The target was a YcxB family protein from Clostridium, possibly a single domain of it.

Target sequence: MNIFYELKKDECIDFIMTKIENNDNYKKSIKKKLFKFWLKYIILTFLVSFTLSIGRGNKVKLLYIISLIFSIYYVKKGKEHFKQQTKQILYRNLQIDKDSNEKISLEIDHSNIIYNIGTMKNIYALGDIKSVFEDSDGILIEVLDNRYILIPSRAFNDSNKKKEFMEIIKLNIDRTCTMNIDEKLIQMAI

Starting antibody Fv, with heavy chain (HC) and light chain (LC) each numbered sequentially: VH: EVQLLESGGGLVQPGGSLRLSCAASGFTIRLFRMSWVRQAPGKGLELVSDIVTKGDGVATYYSDSVKDRFTISRDDSKNTLYLQMNSLRAEDTAVYYCTVDVKGAIAYWGQGTLVTVSS VL: DIQLTQSPSSLSASVGDRVTITCRASQSVTSGGTSYLHWYQQKPGKAPKLLIYRGSRLDSGVPSRFSGSGSGTDFTLTISSLQPEDFATYYCQHNYEYPYTFGGGTKVEIK

Predicted starting complex, target first:
């Protein structure tokens, strides 16, 4: 079976991020970090405003109001900050193609995935797959430890071809292979 | 569940012909390496022939003992593997197993069908 | 052609014994860290059953008392504590290059 597609920049990492962001343990961890971030900025904003306001009557009230507005602004930015921090952690620890505007040619047969990107040819044994995740958006495969490839659903001509692909995978994976988003990814992101 | 069911074995005279069938279920045979493996009574195992998809067609292999006499084929619409055996000899007497490769090894075997070549 | 030589050709053992079966290839069947050597169990009147693939990996449903080791030309199947259901003939097989061949088999019998 031959599959031809092209990935957008960061599409694989963004796919992983959307699945991590829906995890309850990750959500709980981020809420805790956001609260600490919010508290830190609130305290710093009041300290700066208090220090600047010593000896400065009615202008001080305006500075407090301005400082409070900035603290709210920085709290709202905190969620995006921790999302970018998570992406950087994943980039650092995972072997994922970062600048893939190259056309991808993927062939799957009875024993291997043959993955061609640009001029590079990579052959991964189906029995060596560490984890597989499939949903309506695509298929994410850990072909080696911490090496992930994404096949978006748009890469399949029809749903039957995607089903056939998953049939080959399911029959060939080792007994130790994980069929869900690997808990390792969640722990790495926390 | 993967299942392989062989049929078409029996008694045949030397020089005769026989066609074995292997009905597969639980998977799509087009996607996999399918093989015929035989075992003569009280003897070991021998790969007879295999077939894989290559491009828009197939690639086949035959052992030297059966080359030019046996033909492996498949019908993807019926999900069935075939072995056409011509010019049969006494040494072709064996149980013939239909097999499929999974995980890079022969993971599924049919129950076998006995072919006896005797006058 | 790659020949596989199994040793011993037969053995007698008691329940609970540790059994070791060797398979030696006439040339290496290992490339890129992957061994193209597999182990099968066959009971009388039954089809073979895959036990170990790629030298050391257990097939689904195979008890942990079975293990495979080795690389290159020398491979070993070990049964750590023989059970009554393990009395069978064991075959190694390679698919490194055509022709794919089987070992001569090792019959494990009750002592």
């Amino acid at each position: 079976m031959n599959i031809f597609y092209e990935l957008k920049k960061d599409e694989c990492i963004d796919f992983i991020m959307t699945k991590i962001e829906n995890n309850d343990n990750y959500k709980k961890s981020i809420k805790k970090k956001l609260f600490k971030f919010w508290l830190k900025y609130i305290i710093l904003t009041f300290l700066v405003s208090f220090t600047l306001s010593i000896g400065r009557g009615n202008k001080v009230k305006l500075l407090y109001i301005i400082s409070l507005i900035f603290s709210i602004y920085y709290v709202k930015k905190g969620k995006e900050h921790f999302k970018q921090q998570t992406k950087q952690i994943l980039y650092r620890n995972l072997q994922i193609d970062k600048d893939s505007n190259e056309k991808i040619s993927l062939e799957i047969d009875h024993s291997n995935i043959i993955y061609n990107i640009g001029t590079m040819k990579n052959i991964y044994a189906l029995g060596d797959i560490k984890s597989v995740f499939e949903d309506s958006d695509g298929i994410l495969i850990e072909v080696l430890d911490n090496r992930y490839i994404l096949i978006p659903s748009r890469a399949f001509n029809d749903s039957n071809k995607k089903k056939e692909f998953m049939e080959i995978i399911k029959l060939n994976i080792d007994r130790t292979c994980t069929m869900n988003i690997d808990e390792k990814l969640i722990q790495m992101a926390i | 569940e993967v299942q392989l069911l062989e049929s078409g074995g029996g008694l045949v005279q030397p020089g005769g012909s026989l066609r074995l069938s292997c009905a597969a279920s639980g998977f799509t045979i087009r996607l996999f390496r399918m093989s015929w493996v035989r075992q003569a009574p009280g003897k070991g195992l021998e790969l007879v022939s295999d077939i894989v998809t290559k491009g828009d067609g197939v690639a086949t292999y035959y052992s030297d003992s059966v080359k030019d006499r046996f033909t492996i084929s498949r019908d993807d619409s019926k999900n069935t593997l075939y072995l056409q055996m011509n010019s049969l000899r006494a040494e072709d007497t064996a149980v013939y197993y239909c097999t499929v490769d999974v995980k890079g090894a022969i993971a599924y075997w049919g129950q076998g069908t006995l072919v006896t070549v005797s006058s | 052609d790659i020949q596989l030589t199994q040793s011993p050709s037969s053995l007698s053992a008691s329940v609970g014994d540790r059994v070791t079966i060797t398979c030696r290839a006439s040339q290496s069947v290992t490339s890129g860290g992957t061994s193209y050597l597999h182990w099968y169990q066959q009971k009388p009147g039954k089809a073979p059953k895959l036990l170990i693939y790629r030298g050391s990996r257990l097939d689904s449903g195979v008890p942990s008392r079975f293990s495979g080791s080795g690389s290159g030309t020398d491979f070993t199947l070990t049964i750590s504590s023989l059970q009554p259901e393990d009395f069978a003939t064991y075959y190694c097989q390679h698919n490194y290059e055509y022709p794919y061949t089987f070992g001569g088999g090792t019959k494990v019998e009750i002592k």

All structures and effects described here came from computational prediction, and none was measured.

The first trial combined HC V102Q with LC Y53K/S60K and was predicted to be severely damaging. In the starting design, HC V102 in CDR-H3 rested against the target's helical L171 and N172. LC Y53, a framework residue, hydrogen-bonded to target D174, while LC S60 in CDR-L2 only grazed target R175. The variant could not be placed reliably, so its contacts were unknown. Glutamine may have been too polar for the leucine surface, or lysine unwelcome near an arginine, but the edits could not be judged separately.

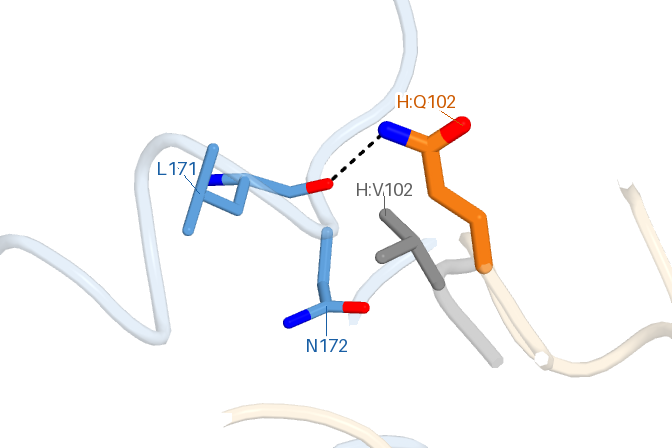
HC V102Q beside target L171 and N172, with the old side chain in gray, the new one in orange and target residues in blue. Only one of the repeated predictions is pictured each time, with dashes for its possible hydrogen bonds; the discussion ignores those that don't recur across predictions.

HC F27Y/V102Y, tried next on the starting design, came out far behind in the prediction. HC F27 in CDR-H1 had lain at the fringe of target E167 and L171, and tyrosine added only a hydroxyl there. At HC 102 it replaced a compact side chain with a large ring. Crowding against the helix was a plausible cause, although no dependable complex emerged to show it.

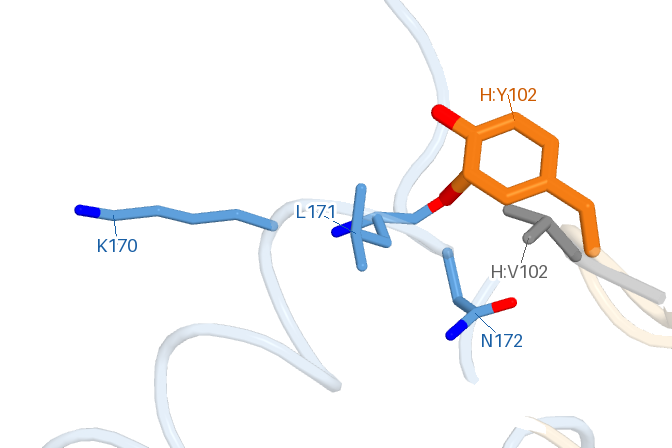
HC V102Y with target K170, L171 and N172.

The third trial, HC F32I/K103N with LC S60Y, was predicted to diminish binding sharply. HC F32 in CDR-H1 had covered target I168 and L171, a hydrophobic patch on the helix. HC K103 in CDR-H3 had lain along target N172 and hydrogen-bonded to it through its own backbone. Asparagine could in principle keep that bond, but both HC replacements offered less packing surface, and the LC edit added bulk near target R175. The binding mode became too uncertain to tell which mattered.

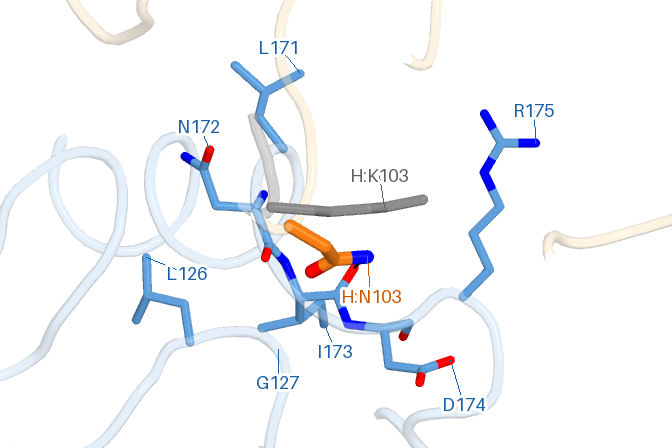
HC K103N with target L126, G127 and the stretch from L171 to R175.

In the fourth trial, HC L31Y/F32Y/R33M with LC T30S was computed to be strongly unfavorable. The HC edits rewrote a stretch of CDR-H1 in which L31 met target E164 and I168, F32 met the hydrophobic patch, and R33 leaned on the target's loop residue H110. LC T30 in CDR-L1 had no persistent contact. No convincing arrangement was found, perhaps because neighboring tyrosines were too bulky or polar for that face of the helix.

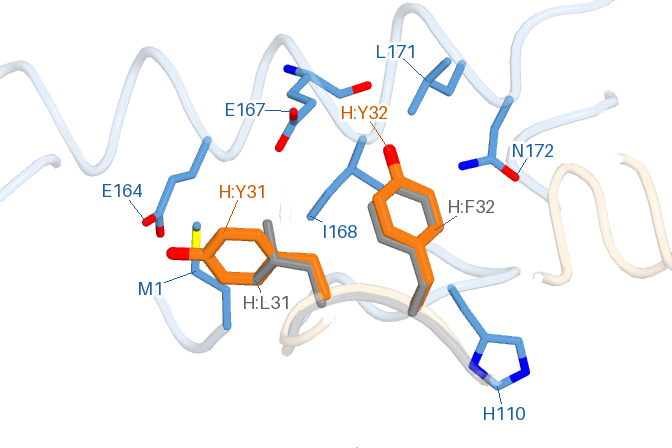
HC L31Y/F32Y, overlaid on the earlier design's pose, near target H110, E164, E167, I168 and L171.

The fifth trial made HC F27G/V52Q and LC S60D, and it too fell far behind in the prediction, with no trustworthy placement. All the replaced residues had been marginal partners: HC F27 for the helix, HC V52 in CDR-H2 for target H110, and LC S60 for target R175. Such light contacts did not explain so large a loss. A phenylalanine at HC 27 often supports the fold of CDR-H1, so glycine may have loosened the loop.

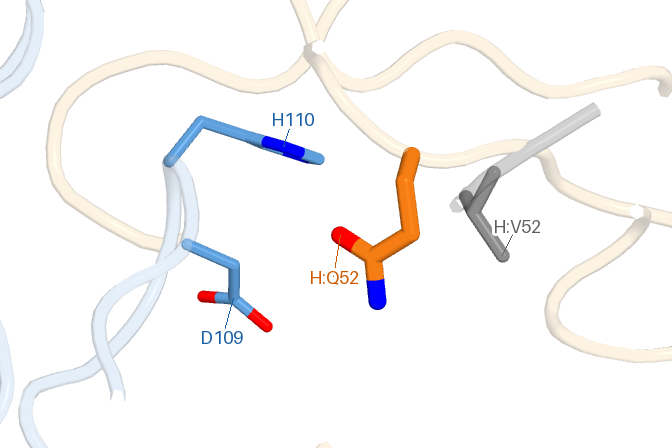
HC V52Q next to target D109 and H110.

HC R33L with LC L58F, the sixth trial, was predicted to boost binding. HC L33 still lay against target H110, now offering the ring a compact, uncharged surface. In CDR-L2, LC L58 had scarcely reached target R175, whereas phenylalanine settled against it, as aromatic rings often do with arginine. Elsewhere, HC L31 gained contact with target E167, and HC V2 lost its contact with target L171. Either edit could have supplied the benefit, and both were carried into the running best.

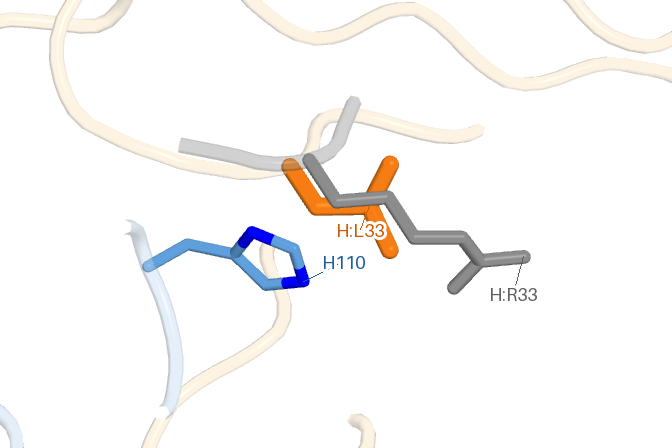
HC R33L with target H110.

The seventh trial added HC D101E/V102I and LC D59Q, which were predicted to be tolerated, leaving the design about level. HC D101 in CDR-H3 had made no lasting contact, but glutamate, longer by a methylene, reached target H110, touching it and forming a hydrogen bond. HC I102 kept valine's contacts with target L171 and N172, and LC 59 in CDR-L2 stayed clear of the target in both forms. The new bond brought no net gain in this combination, and the edits were not kept.

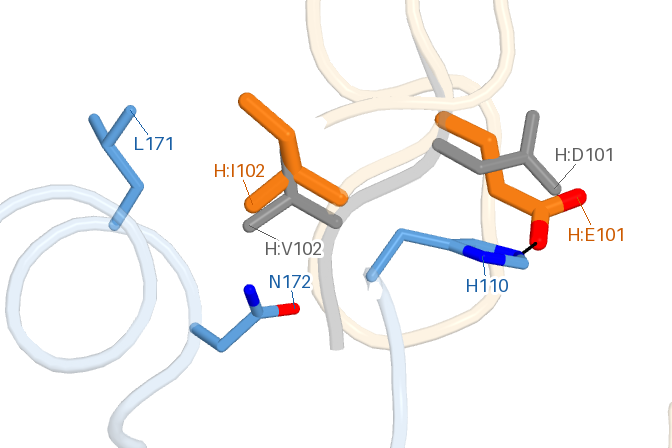
HC V102I and D101E with target H110, L171 and N172.

For the eighth trial, HC F32L/V52L/G104K/Y108E, the computed effect was highly unfavorable. In the running best, HC F32 spanned target E167, I168 and L171, and HC V52 sat against target H110. In CDR-H3, HC G104 just brushed target N172, and HC Y108 had no regular partner on the target. Losing the ring at HC 32 could have uncovered the helix, while the new charges could have disturbed CDR-H3. Without a credible model of the complex, both remained conjecture.

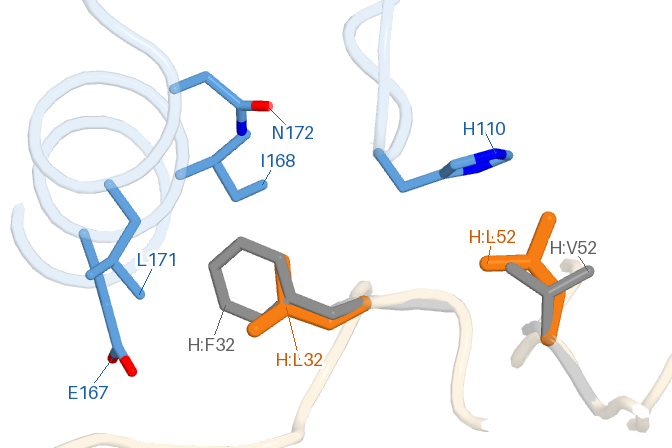
HC F32L/V52L, superimposed on the earlier design's pose, with target H110, E167, I168, L171 and N172.

The ninth trial, HC L31I with LC Y53H/R54G, was predicted to be very damaging. HC L31 had fitted against target E164, E167 and I168, and isoleucine, branching closer to the backbone, might have fitted differently. LC Y53 had bonded to target D174, which the shorter histidine might not reach. Glycine removed the side chain of LC R54 in CDR-L2, which had formed a salt bridge with target D128. The variant found no well-defined position on the target.

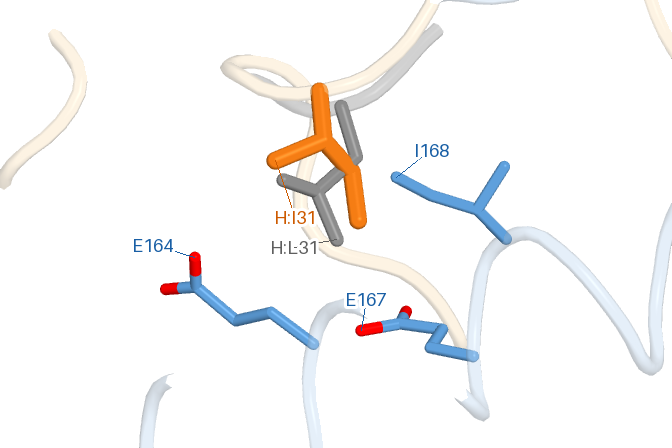
HC L31I against target E164, E167 and I168.

HC F27I/L33A/V102P with LC R54K followed in the tenth trial and was predicted to diminish binding greatly, again leaving the complex unresolved. Alanine removed most of the side chain that had met target H110, proline constrained CDR-H3 where it met target L171 and N172, and isoleucine replaced the peripheral ring at HC 27. Lysine preserved the charge facing target D128, though not arginine's reach or hydrogen-bonding geometry. With so many changes, it could not be judged as a substitute.

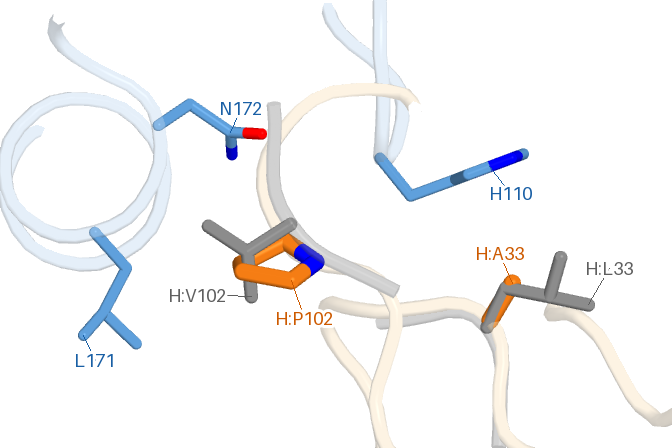
HC V102P and L33A, laid over the earlier design's pose, with target H110, L171 and N172.

The eleventh trial, HC F27Y/L31I with LC R54S, came out far behind the running best in the prediction. It altered CDR-H1 along the target helix and removed the charge paired with target D128, and no reliable orientation resulted. Every variant that changed LC R54 had now fared badly, suggesting that the salt bridge mattered, but each had also changed CDR-H1.

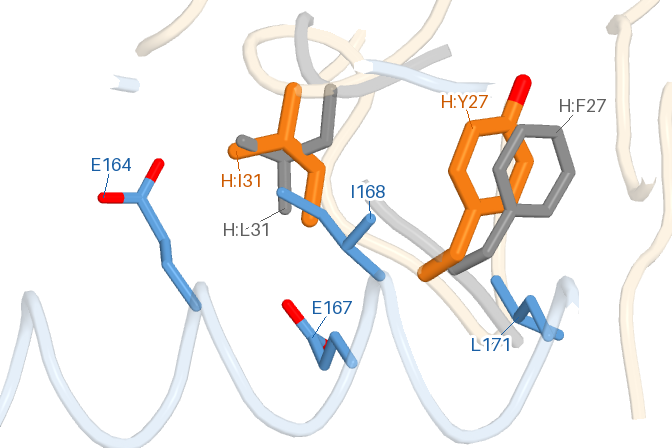
HC L31I and F27Y with target E164, E167, I168 and L171.

In the twelfth trial, HC G55S/D101E/V102I was predicted to be advantageous. HC G55 in CDR-H2 had not engaged the target, whereas serine hydrogen-bonded to E107 on a target strand. HC E101 again bonded to target H110, and HC I102 kept hold of target L171, though not N172. The same CDR-H3 pair had been neutral alongside LC D59Q, which pointed to the serine as the likely source of the gain without strictly isolating it. All three edits joined the running best.

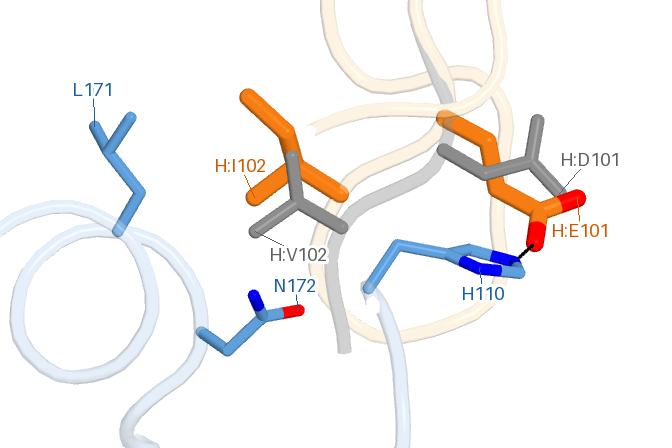
HC V102I and D101E beside target H110, L171 and N172.

The thirteenth trial, HC G57K with LC S31T/G33S/D59Q, was computed to be favorable. None of these positions, in CDR-H2, CDR-L1 and CDR-L2, held a persistent target contact before or after. However, HC D56 gained a hydrogen bond to N2 on a target strand. The neighboring lysine may have shifted CDR-H2, but the contacts did not establish which edit helped. The whole set was carried forward.

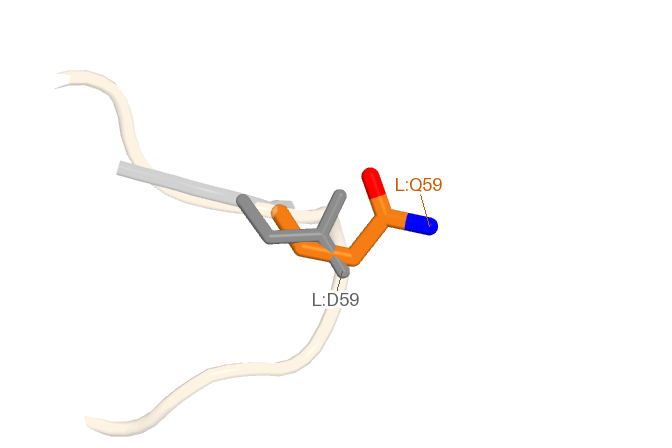
LC D59Q, with no target residue close enough to be drawn.

HC R30S/L33K/S55G/I102A, the fourteenth trial, was predicted to diminish binding, plainly though less drastically than the earlier losses. HC R30 in CDR-H1 had formed a salt bridge with target E164, which serine could not keep. Returning HC 55 to glycine gave up the hydrogen bonding to target E107, and the bond from HC D56 to target N2 also disappeared. HC K33 still touched target H110. HC A102 retained target L171 but lost N172, which isoleucine had regained in the running best. HC F27 moved into fuller contact with target L171, but the lost polar interactions probably outweighed that, and the edits were dropped.

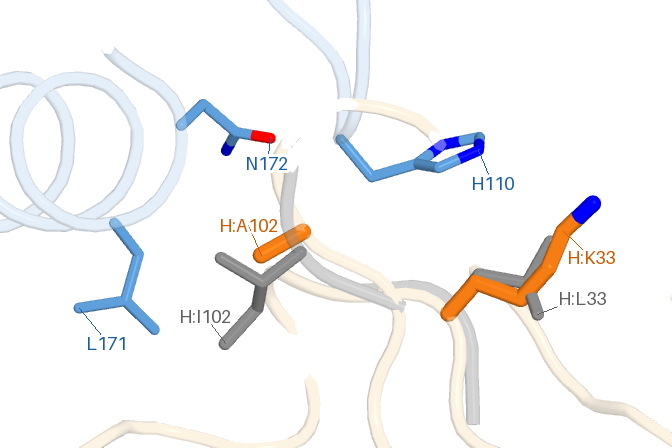
HC I102A and L33K with target H110, L171 and N172.

The best design overall was that of the thirteenth trial, carrying HC R33L/G55S/G57K/D101E/V102I and LC S31T/G33S/L58F/D59Q. It came out far ahead of the start in the prediction, although its modelled interface was only moderately certain.

Final sequence: VH: EVQLLESGGGLVQPGGSLRLSCAASGFTIRLFLMSWVRQAPGKGLELVSDIVTKSDKVATYYSDSVKDRFTISRDDSKNTLYLQMNSLRAEDTAVYYCTVEIKGAIAYWGQGTLVTVSS VL: DIQLTQSPSSLSASVGDRVTITCRASQSVTTGSTSYLHWYQQKPGKAPKLLIYRGSRFQSGVPSRFSGSGSGTDFTLTISSLQPEDFATYYCQHNYEYPYTFGGGTKVEIK

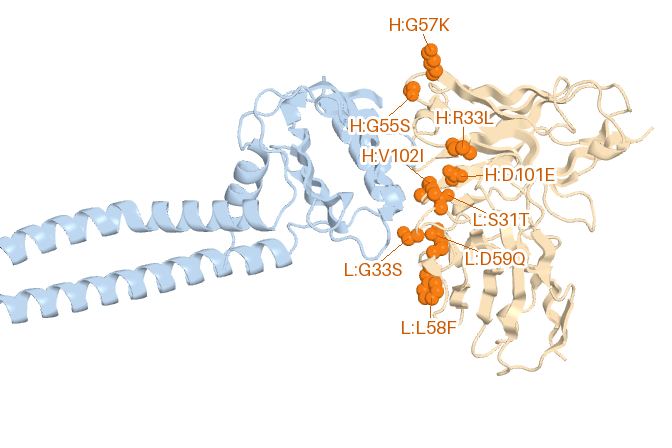
The whole final complex, with the target in pale blue, the binder in pale orange and side chains that differ from the start as orange spheres.

For this target, the predictions favored hydrophobic cover for the helix at I168 and L171, supplied by leucine at HC 31, phenylalanine at HC 32 and valine or isoleucine at HC 102. Polar partners surrounded that patch: HC R30 for target E164, HC T28 for target E167, and the backbone of HC K103 for target N172. Target H110 was suited by aliphatic side chains at HC 33 and 52, with glutamate reaching it from HC 101. Serine at HC 55 and aspartate at HC 56 extended the interface to target E107 and N2. On the other chain, the favored design set arginines at LC 54 and 57 against target D128, LC Y53 and R57 against target D174, and an aromatic ring at LC 58 against target R175.

The predictions argued against variants that replaced HC F27, L31 or F32, put a polar, aromatic or proline residue at HC 102, altered LC Y53 or S60, or gave up the arginines at HC 30 and LC 54. Those warnings all came from combined edits, so they were firmer for the combinations than for any one position. The predicted gains came from keeping the helix contacts and salt bridges while adding packing and hydrogen bonds around their edges.